Client: This site on TMEM229B, from Flustrina, is mostly helical and rich in aromatic and aliphatic side chains, with polar groups scattered among them. How does a minibinder cover such a greasy surface without stranding those groups?

The target sequence: MTAAGLSVWWRLYVYALHGYFSEIAFTAAWEFVVTNKYTLMGTTSIWTIPIYGISGVVVEYIYTYTKYQLRLPLPLRCVIYVLWTYLWEFSTGYLLRCFGACPWNYEDYDWDFWGLICLEYAPLWYIGSILYDQILIPTTLRLRVDSPFADENHKRK

The starting binder, 66 residues long: PRFPSSDDVRRAQRAVVRFFREFNEIFVREVYDGVDDDDDEDSRRLVRNFTIYLRLQIIILEYLVN

This is the structural model for those sequences.
Amino acid sequence: MTAAGLSVWWRLYVYALHGYFSEIAFTAAWEFVVTNKYTLMGTTSIWTIPIYGISGVVVEYIYTYTKYQLRLPLPLRCVIYVLWTYLWEFSTGYLLRCFGACPWNYEDYDWDFWGLICLEYAPLWYIGSILYDQILIPTTLRLRVDSPFADENHKRK
Amino acid sequence: PRFPSSDDVRRAQRAVVRFFREFNEIFVREVYDGVDDDDDEDSRRLVRNFTIYLRLQIIILEYLVN
């Protein structure tokens, strides 16, 4: 009774933080490799926060369904996550492009589609999907929140 | 122009990281208190390790955005 699973909002927070971190770290590493400069400066958009947060919650649902209902093996689950990732990236990218706010453009890649997605990133998305399936999502779903000490003792601000 | 300058982008990123740090400390306190009441040692270890991982992410983010 005192321990409850994380709310959807806290799970969204976890996935948004991980996504934002991953993007900043990746762009910083890429910038260092390309320019060979000592400045480690990552870049991303504030839109990354809801994009990764919402996507994480969706992948969590896909994880639960494919693993426990369909009983699919890990490789098949991760292929499904990658397909979702491409669908989501294309959809969110297209929407942001309509407002002139899309922060990414893959037109310089050989296997891009309208510059919104590119096949060159498929191995990266697959590796990320493995990490989500094996570490991030299982851990997030196991976490519990015990609110009686904080909320009951502090009835007002 | 619609896009901020590089200085404005860095300021926005630092602000976002500050928000994540604040929210992360709230989250960790909520979850960490639950672990103190948990009898399962494997659950305590999981929460401790995940909490360290989250705090490490914030530390690295602060470094990368300066």

Consultant: That depends on shape as well as chemistry. Every structure and effect here is computed, with no experiment to confirm it. Positions refer to the binder, and residue names like W10 to the target unless I say otherwise.

Client: Does a mutant with E to I at position 30 and Q to V at position 57 gain or lose affinity?

Consultant: Neither; predicted affinity is about the same, so the starting design stays. On the first helix, isoleucine packs against W10 and V145, where glutamate only skimmed V145 and D146. On the second, valine keeps F21 and adds L17 but gives up a hydrogen bond to H18. The effects may cancel.

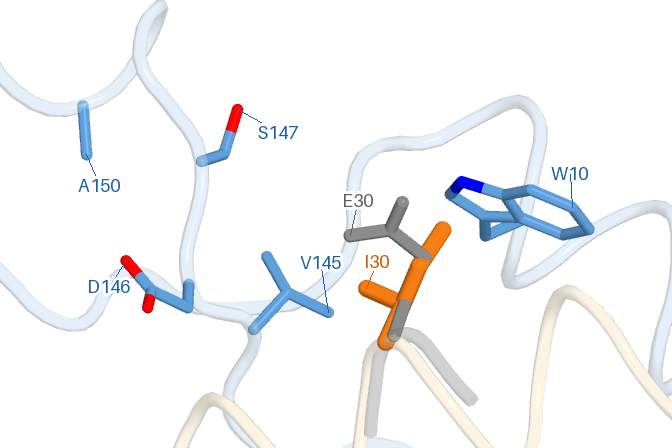
E to I at position 30 near target W10, V145 and D146, with the old side chain gray, the new one orange and target residues blue. Dashes in these pictures mark polar contacts in a single prediction; the discussion ignores those that don't recur across predictions.

Client: What do F to Y at position 3 and F to I at position 23 do to binding?

Consultant: They enhance predicted binding, making this the best design so far. Tyrosine in the opening loop settles against P103, where phenylalanine had no lasting contact. Isoleucine on the first helix keeps Y13 and adds W10. Either could explain the gain, which comes although the binder's F20 loses a backbone hydrogen bond to Y13.

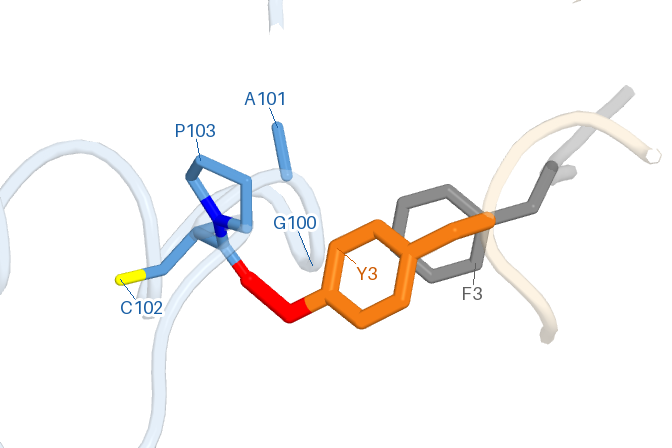
F to Y at position 3, beside target residues G100 to P103.

Client: How do R to I at position 10 and L to Y at position 64 alter recognition?

Consultant: Modelled recognition worsens, so neither is kept. Position 10 lets go of M41. Near the second helix's end, leucine touched I24, A25, A28 and L40 and made a backbone hydrogen bond with G42; tyrosine retains only I24 and A28. The ring may fit badly, though either substitution could be responsible.

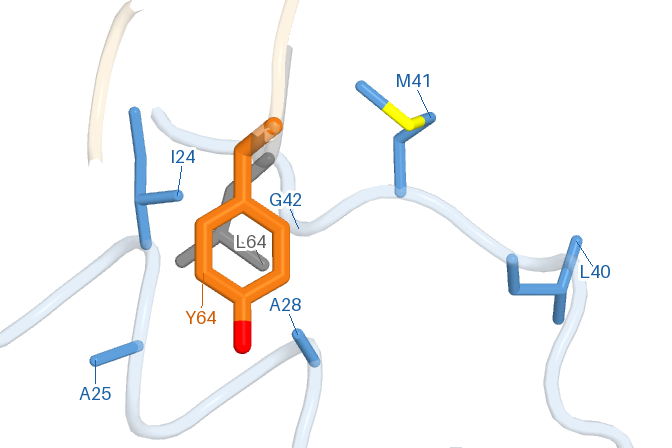
L to Y at position 64, with target I24, A25, A28, L40 and G42.

Client: Suppose we have Q to S at position 13 and I to M at position 23. Is the binder poorer?

Consultant: Yes, it is predicted to be poorer, and both are dropped. Glutamine on the first helix hydrogen-bonded to the backbone of G42 and T44; serine, probably too short, just grazes Y20. Methionine keeps W10 and Y13, so I suspect position 13 more.

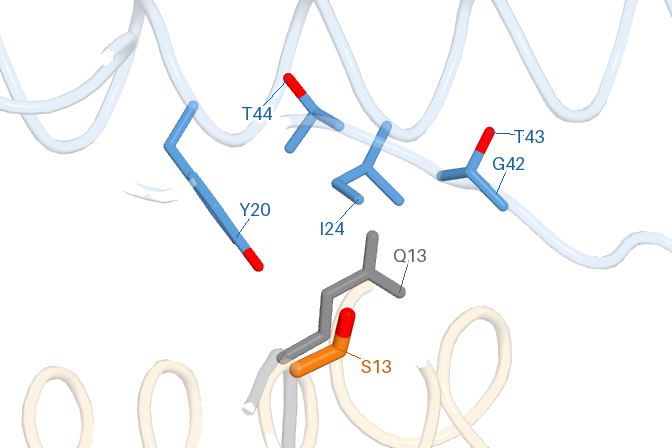
Q to S at position 13, with target Y20, G42, T43 and T44.

Client: So if I introduce Q to N at position 13 alone, does binding go down?

Consultant: No, predicted binding goes up, and this becomes the best design so far. Asparagine gives up G42 and T43 but keeps the bond to the T44 backbone and adds one to Y20. Its amide, one carbon closer to the helix, seems well placed to bridge them.

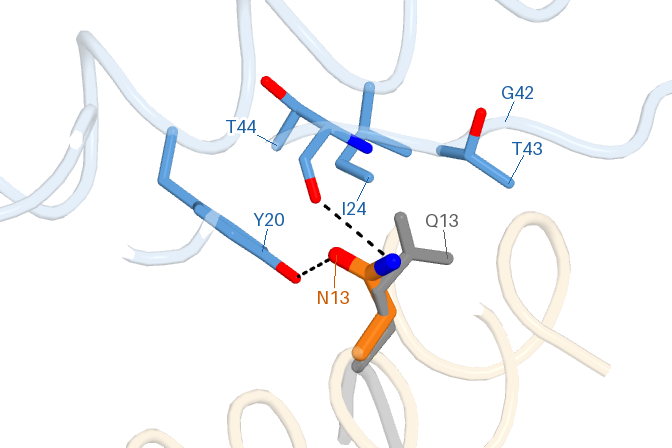
Q to N at position 13, with target Y20, G42 and T44.

Client: Does S to Q at position 43 gain or lose affinity?

Consultant: Neither; computed affinity is roughly conserved, and serine stays. On the second helix, it barely reaches R142. Glutamine extends toward L143 and R144 too, but apparently too loosely to matter.

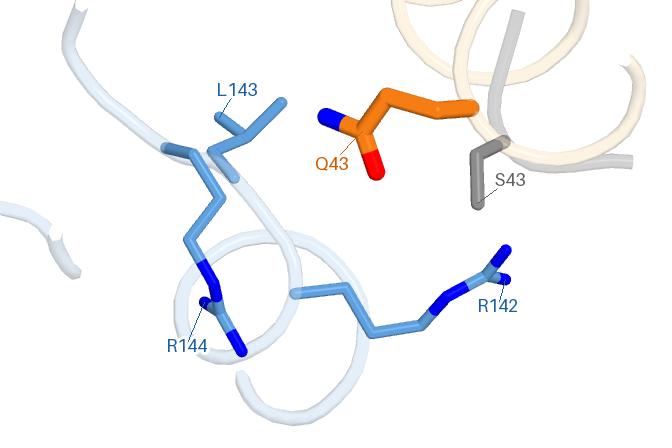
S to Q at position 43, beside target R142, L143 and R144.

Client: What do F to V at position 20 and Q to N at position 57 do?

Consultant: They impair predicted binding and are discarded. The phenylalanine lay against Y13, L17, Y20 and I49, a broad hydrophobic patch that valine hardly reaches. Asparagine at position 57 keeps F21 but loses H18. The missing ring is the likelier cause, though this mutant cannot separate them.

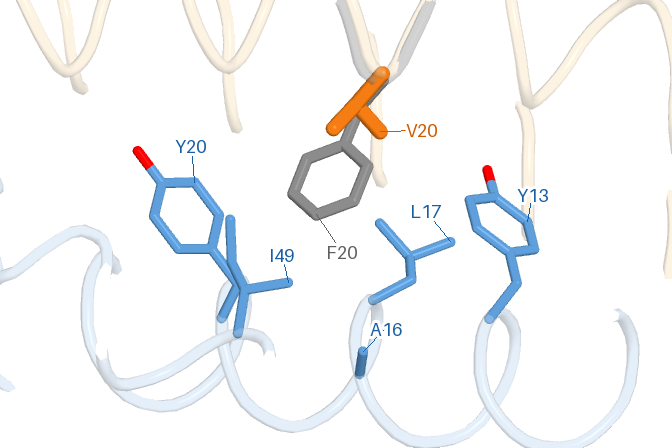
F to V at position 20, with target Y13, L17, Y20 and I49.

Client: How do L to K at position 61 and L to Q at position 64 alter recognition?

Consultant: Predicted recognition worsens sharply, so both leucines stay. Between them they covered Y20, F21, I24, A25 and L40. The mutant has no reliably placed complex, so I cannot describe new contacts. Burying a charge and an amide against that greasy surface is presumably costly.

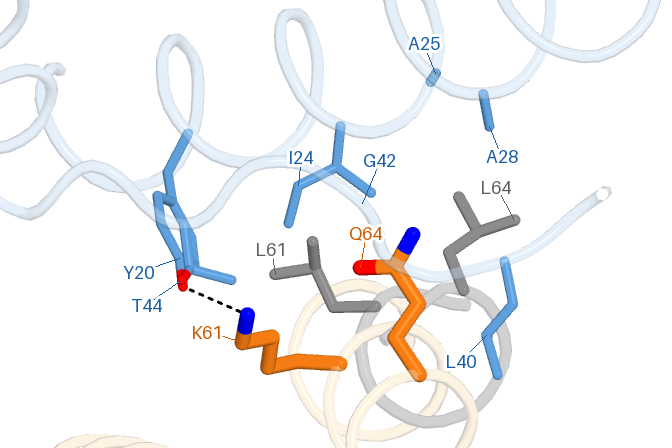
L to K at position 61 and L to Q at position 64, with target Y20, I24, A25 and L40.

Client: Suppose we have Y to F at position 53 and L to E at position 61. Is that a poorer binder?

Consultant: Yes, poorer in the prediction, and it is set aside. Tyrosine on the second helix hydrogen-bonded to H18; phenylalanine, lacking the hydroxyl, holds no stable contact. Glutamate still touches F21 and bonds to its backbone, but loses the leucine's packing on Y20 and I24. Both changes plausibly hurt.

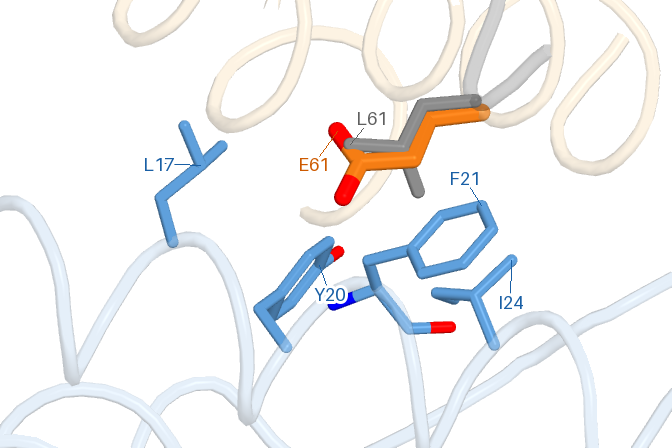
L to E at position 61, with target Y20, F21 and I24.

Client: If I introduce E to T at position 30 and D to K at position 42, does binding go down?

Consultant: Yes, modelled binding drops, so neither carries forward. Threonine packs against V145, which glutamate only brushed, and position 42 stays at the fringe of R142. Lysine beside arginine could be repulsive, but the contacts offer no clear explanation.

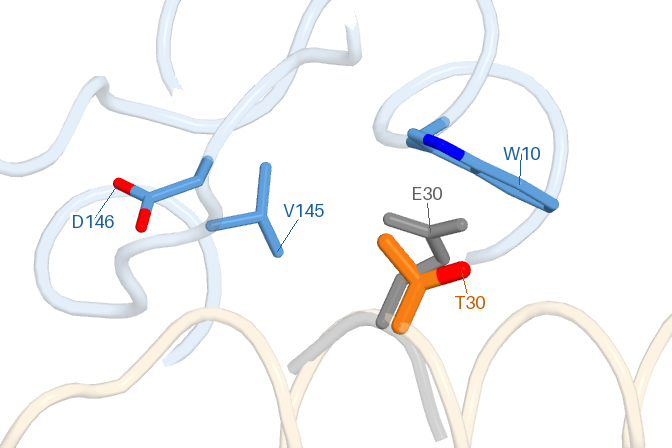
E to T at position 30, with target W10, V145 and D146.

Client: Do D to E at position 38 and N to D at position 66 gain or lose affinity?

Consultant: The mutant loses predicted affinity and is not kept. Position 38, in the connecting loop, has no regular partner either way, and the terminal residue only skims M41. The binder's F27 slips off L143, but the local contacts do not explain the loss.

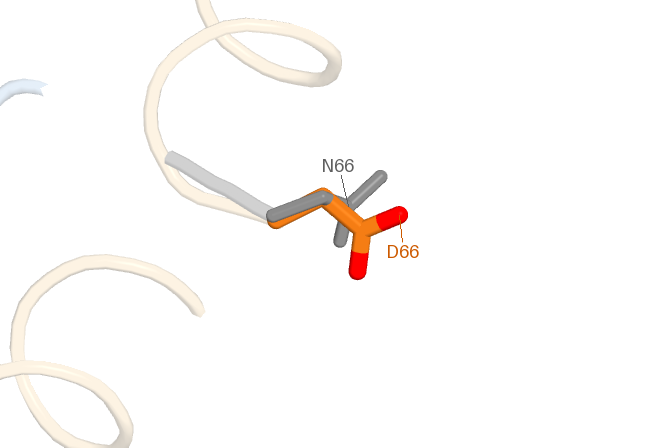
N to D at position 66, with no target residue near enough to draw.

Client: What does F to Y at position 27 do to binding?

Consultant: It greatly impairs predicted binding, so phenylalanine stays. That first-helix ring nestled among L6, W10, Y13, V14 and L143; tyrosine keeps only W10. Other binder residues pick up L6, W10 and V14 without making up the loss. The added hydroxyl probably has neither room nor a partner in this hydrophobic pocket.

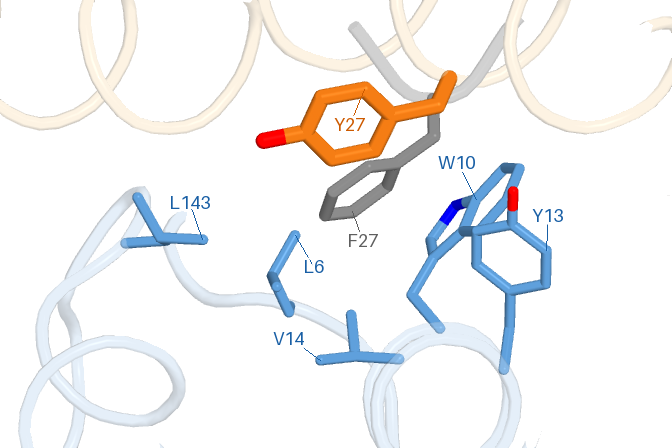
F to Y at position 27, with target L6, W10, Y13, V14 and L143.

Client: How do D to H at position 42 and I to F at position 58 alter recognition?

Consultant: Computed recognition worsens, and both are left behind. Phenylalanine on the second helix packs against L17, which isoleucine barely met. However, histidine loses the faint contact with R142, and the binder's F27 parts from L143. The cause is unclear, but added packing evidently guarantees nothing.

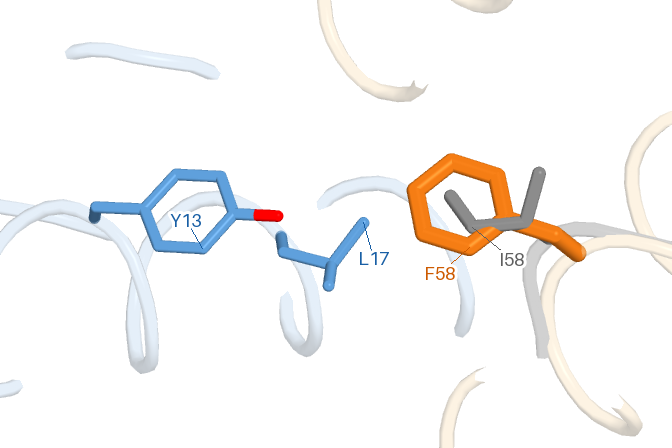
I to F at position 58, beside target Y13 and L17.

Client: Suppose we have N to Q at position 13 and V to A at position 31. Is the binder poorer?

Consultant: Yes, it is predicted to be much poorer, so neither is adopted. Glutamine returns to the G42 and T44 backbone and forfeits Y20, undoing the earlier gain. Alanine withdraws from L6 and L143, while the binder's F27 loses Y13, V14 and L143. Valine may have helped brace that ring, though its share is not isolated.

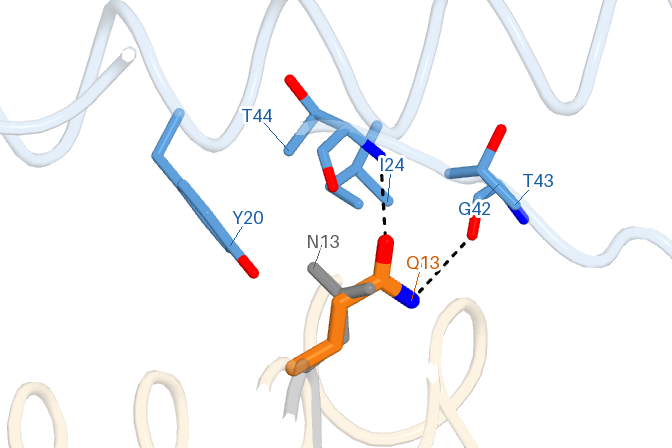
N to Q at position 13, with target Y20, G42 and T44.

Client: If I introduce Y to F at position 53 and Q to F at position 57, does binding go down?

Consultant: Yes, predicted binding drops steeply, and both are rejected. Position 53 again loses its hydrogen bond to H18, and position 57 keeps F21 but also leaves H18. That histidine probably needs a polar neighbor, which neither phenylalanine provides.

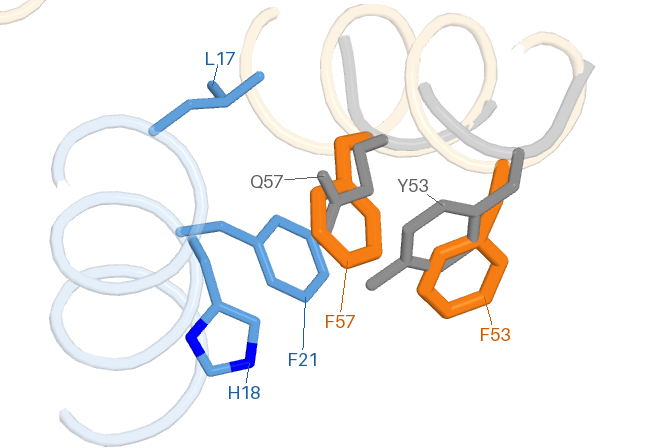
Y to F at position 53 and Q to F at position 57, with target L17, H18 and F21.

Client: Do F to D at position 50 and L to Y at position 64 gain or lose affinity?

Consultant: They lose a great deal of predicted affinity and are not retained. The binder shifts on the target. Aspartate abandons the phenylalanine's partners, T139 and L143, for salt bridges with K67 and R77 and a hydrogen bond to Q134, close to the like-charged D133. Tyrosine ends up against P123. These new contacts apparently cannot replace the original hydrophobic fit.

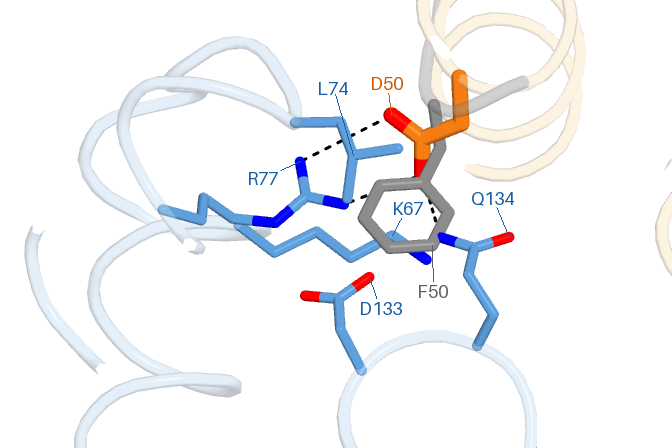
F to D at position 50, with the old binder overlaid on the new pose near target K67, R77, D133 and Q134.

Client: What does L to I at position 64 do to binding?

Consultant: It severely impairs modelled binding, so leucine remains. Isoleucine touches I24, A28 and G42 but loses A25, L40 and the backbone hydrogen bond with G42. The binder's V65 also leaves I24. The two side chains are equally large, so branching next to the backbone probably spoils the fit.

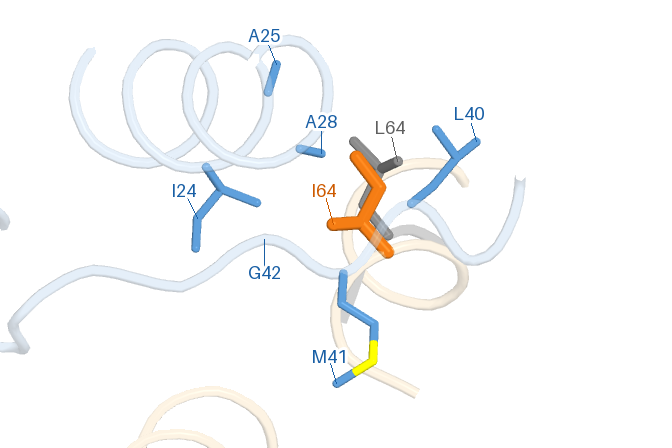
L to I at position 64, with target I24, A25, A28, L40 and G42.

Client: How do R to P at position 2 and V to L at position 31 alter recognition?

Consultant: Predicted recognition improves, and both are kept. Leucine packs against L143, which valine only grazed, although the binder's F27 gives up that contact. Proline lightly touches F26, T27, W30, Y109 and Y121, where arginine had no settled partner, and the binder's S5 meets T43. Longer reach or a stiffer loop could each help.

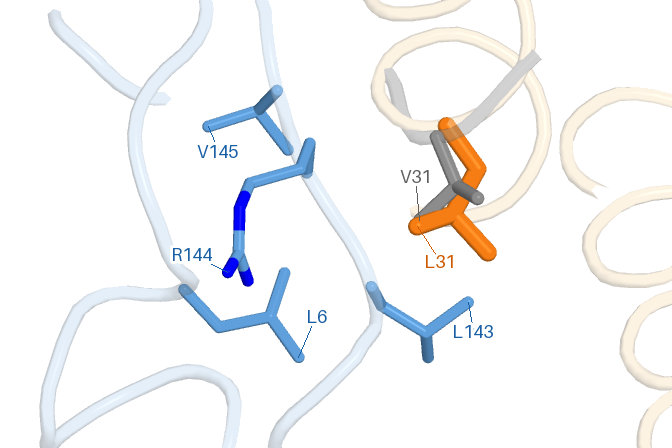
V to L at position 31, with target L6, L143, R144 and V145.

Client: Which design is best overall?

Consultant: That last mutant, predicted to bind far better than the start, with a confidently modelled interface. It carries P at position 2, Y at 3, N at 13, I at 23 and L at 31.

Its sequence: PPYPSSDDVRRANRAVVRFFREINEIFVRELYDGVDDDDDEDSRRLVRNFTIYLRLQIIILEYLVN

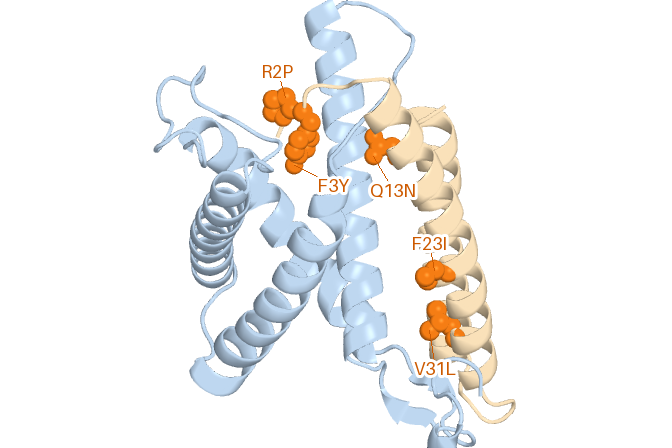
The final complex, with the target pale blue, the binder pale orange and side chains that differ from the start as orange spheres.

Client: What does this target want from a binder?

Consultant: The predictions favor closely fitted hydrophobic side chains on both helices. The clearest cases are phenylalanine at position 27, among L6, W10, Y13 and V14, and leucine at 64, against I24, A25 and L40. Paired substitutions also support phenylalanine at 20 and 50 and leucine at 61.

Polar groups are favored where they meet a partner: asparagine at 13 for Y20 and the T44 backbone, and probably tyrosine at 53 for H18. Proline at 2, tyrosine at 3, isoleucine at 23 and leucine at 31 appear to extend the interface, though each arrived in a pair.

The predictions argue against charges on the hydrophobic face, smaller side chains at 20 or 31, and leaving H18 without a polar neighbor. They also warn against assuming that similar residues are interchangeable: a hydroxyl at 27 or a relocated branch at 64 is enough for a large computed loss.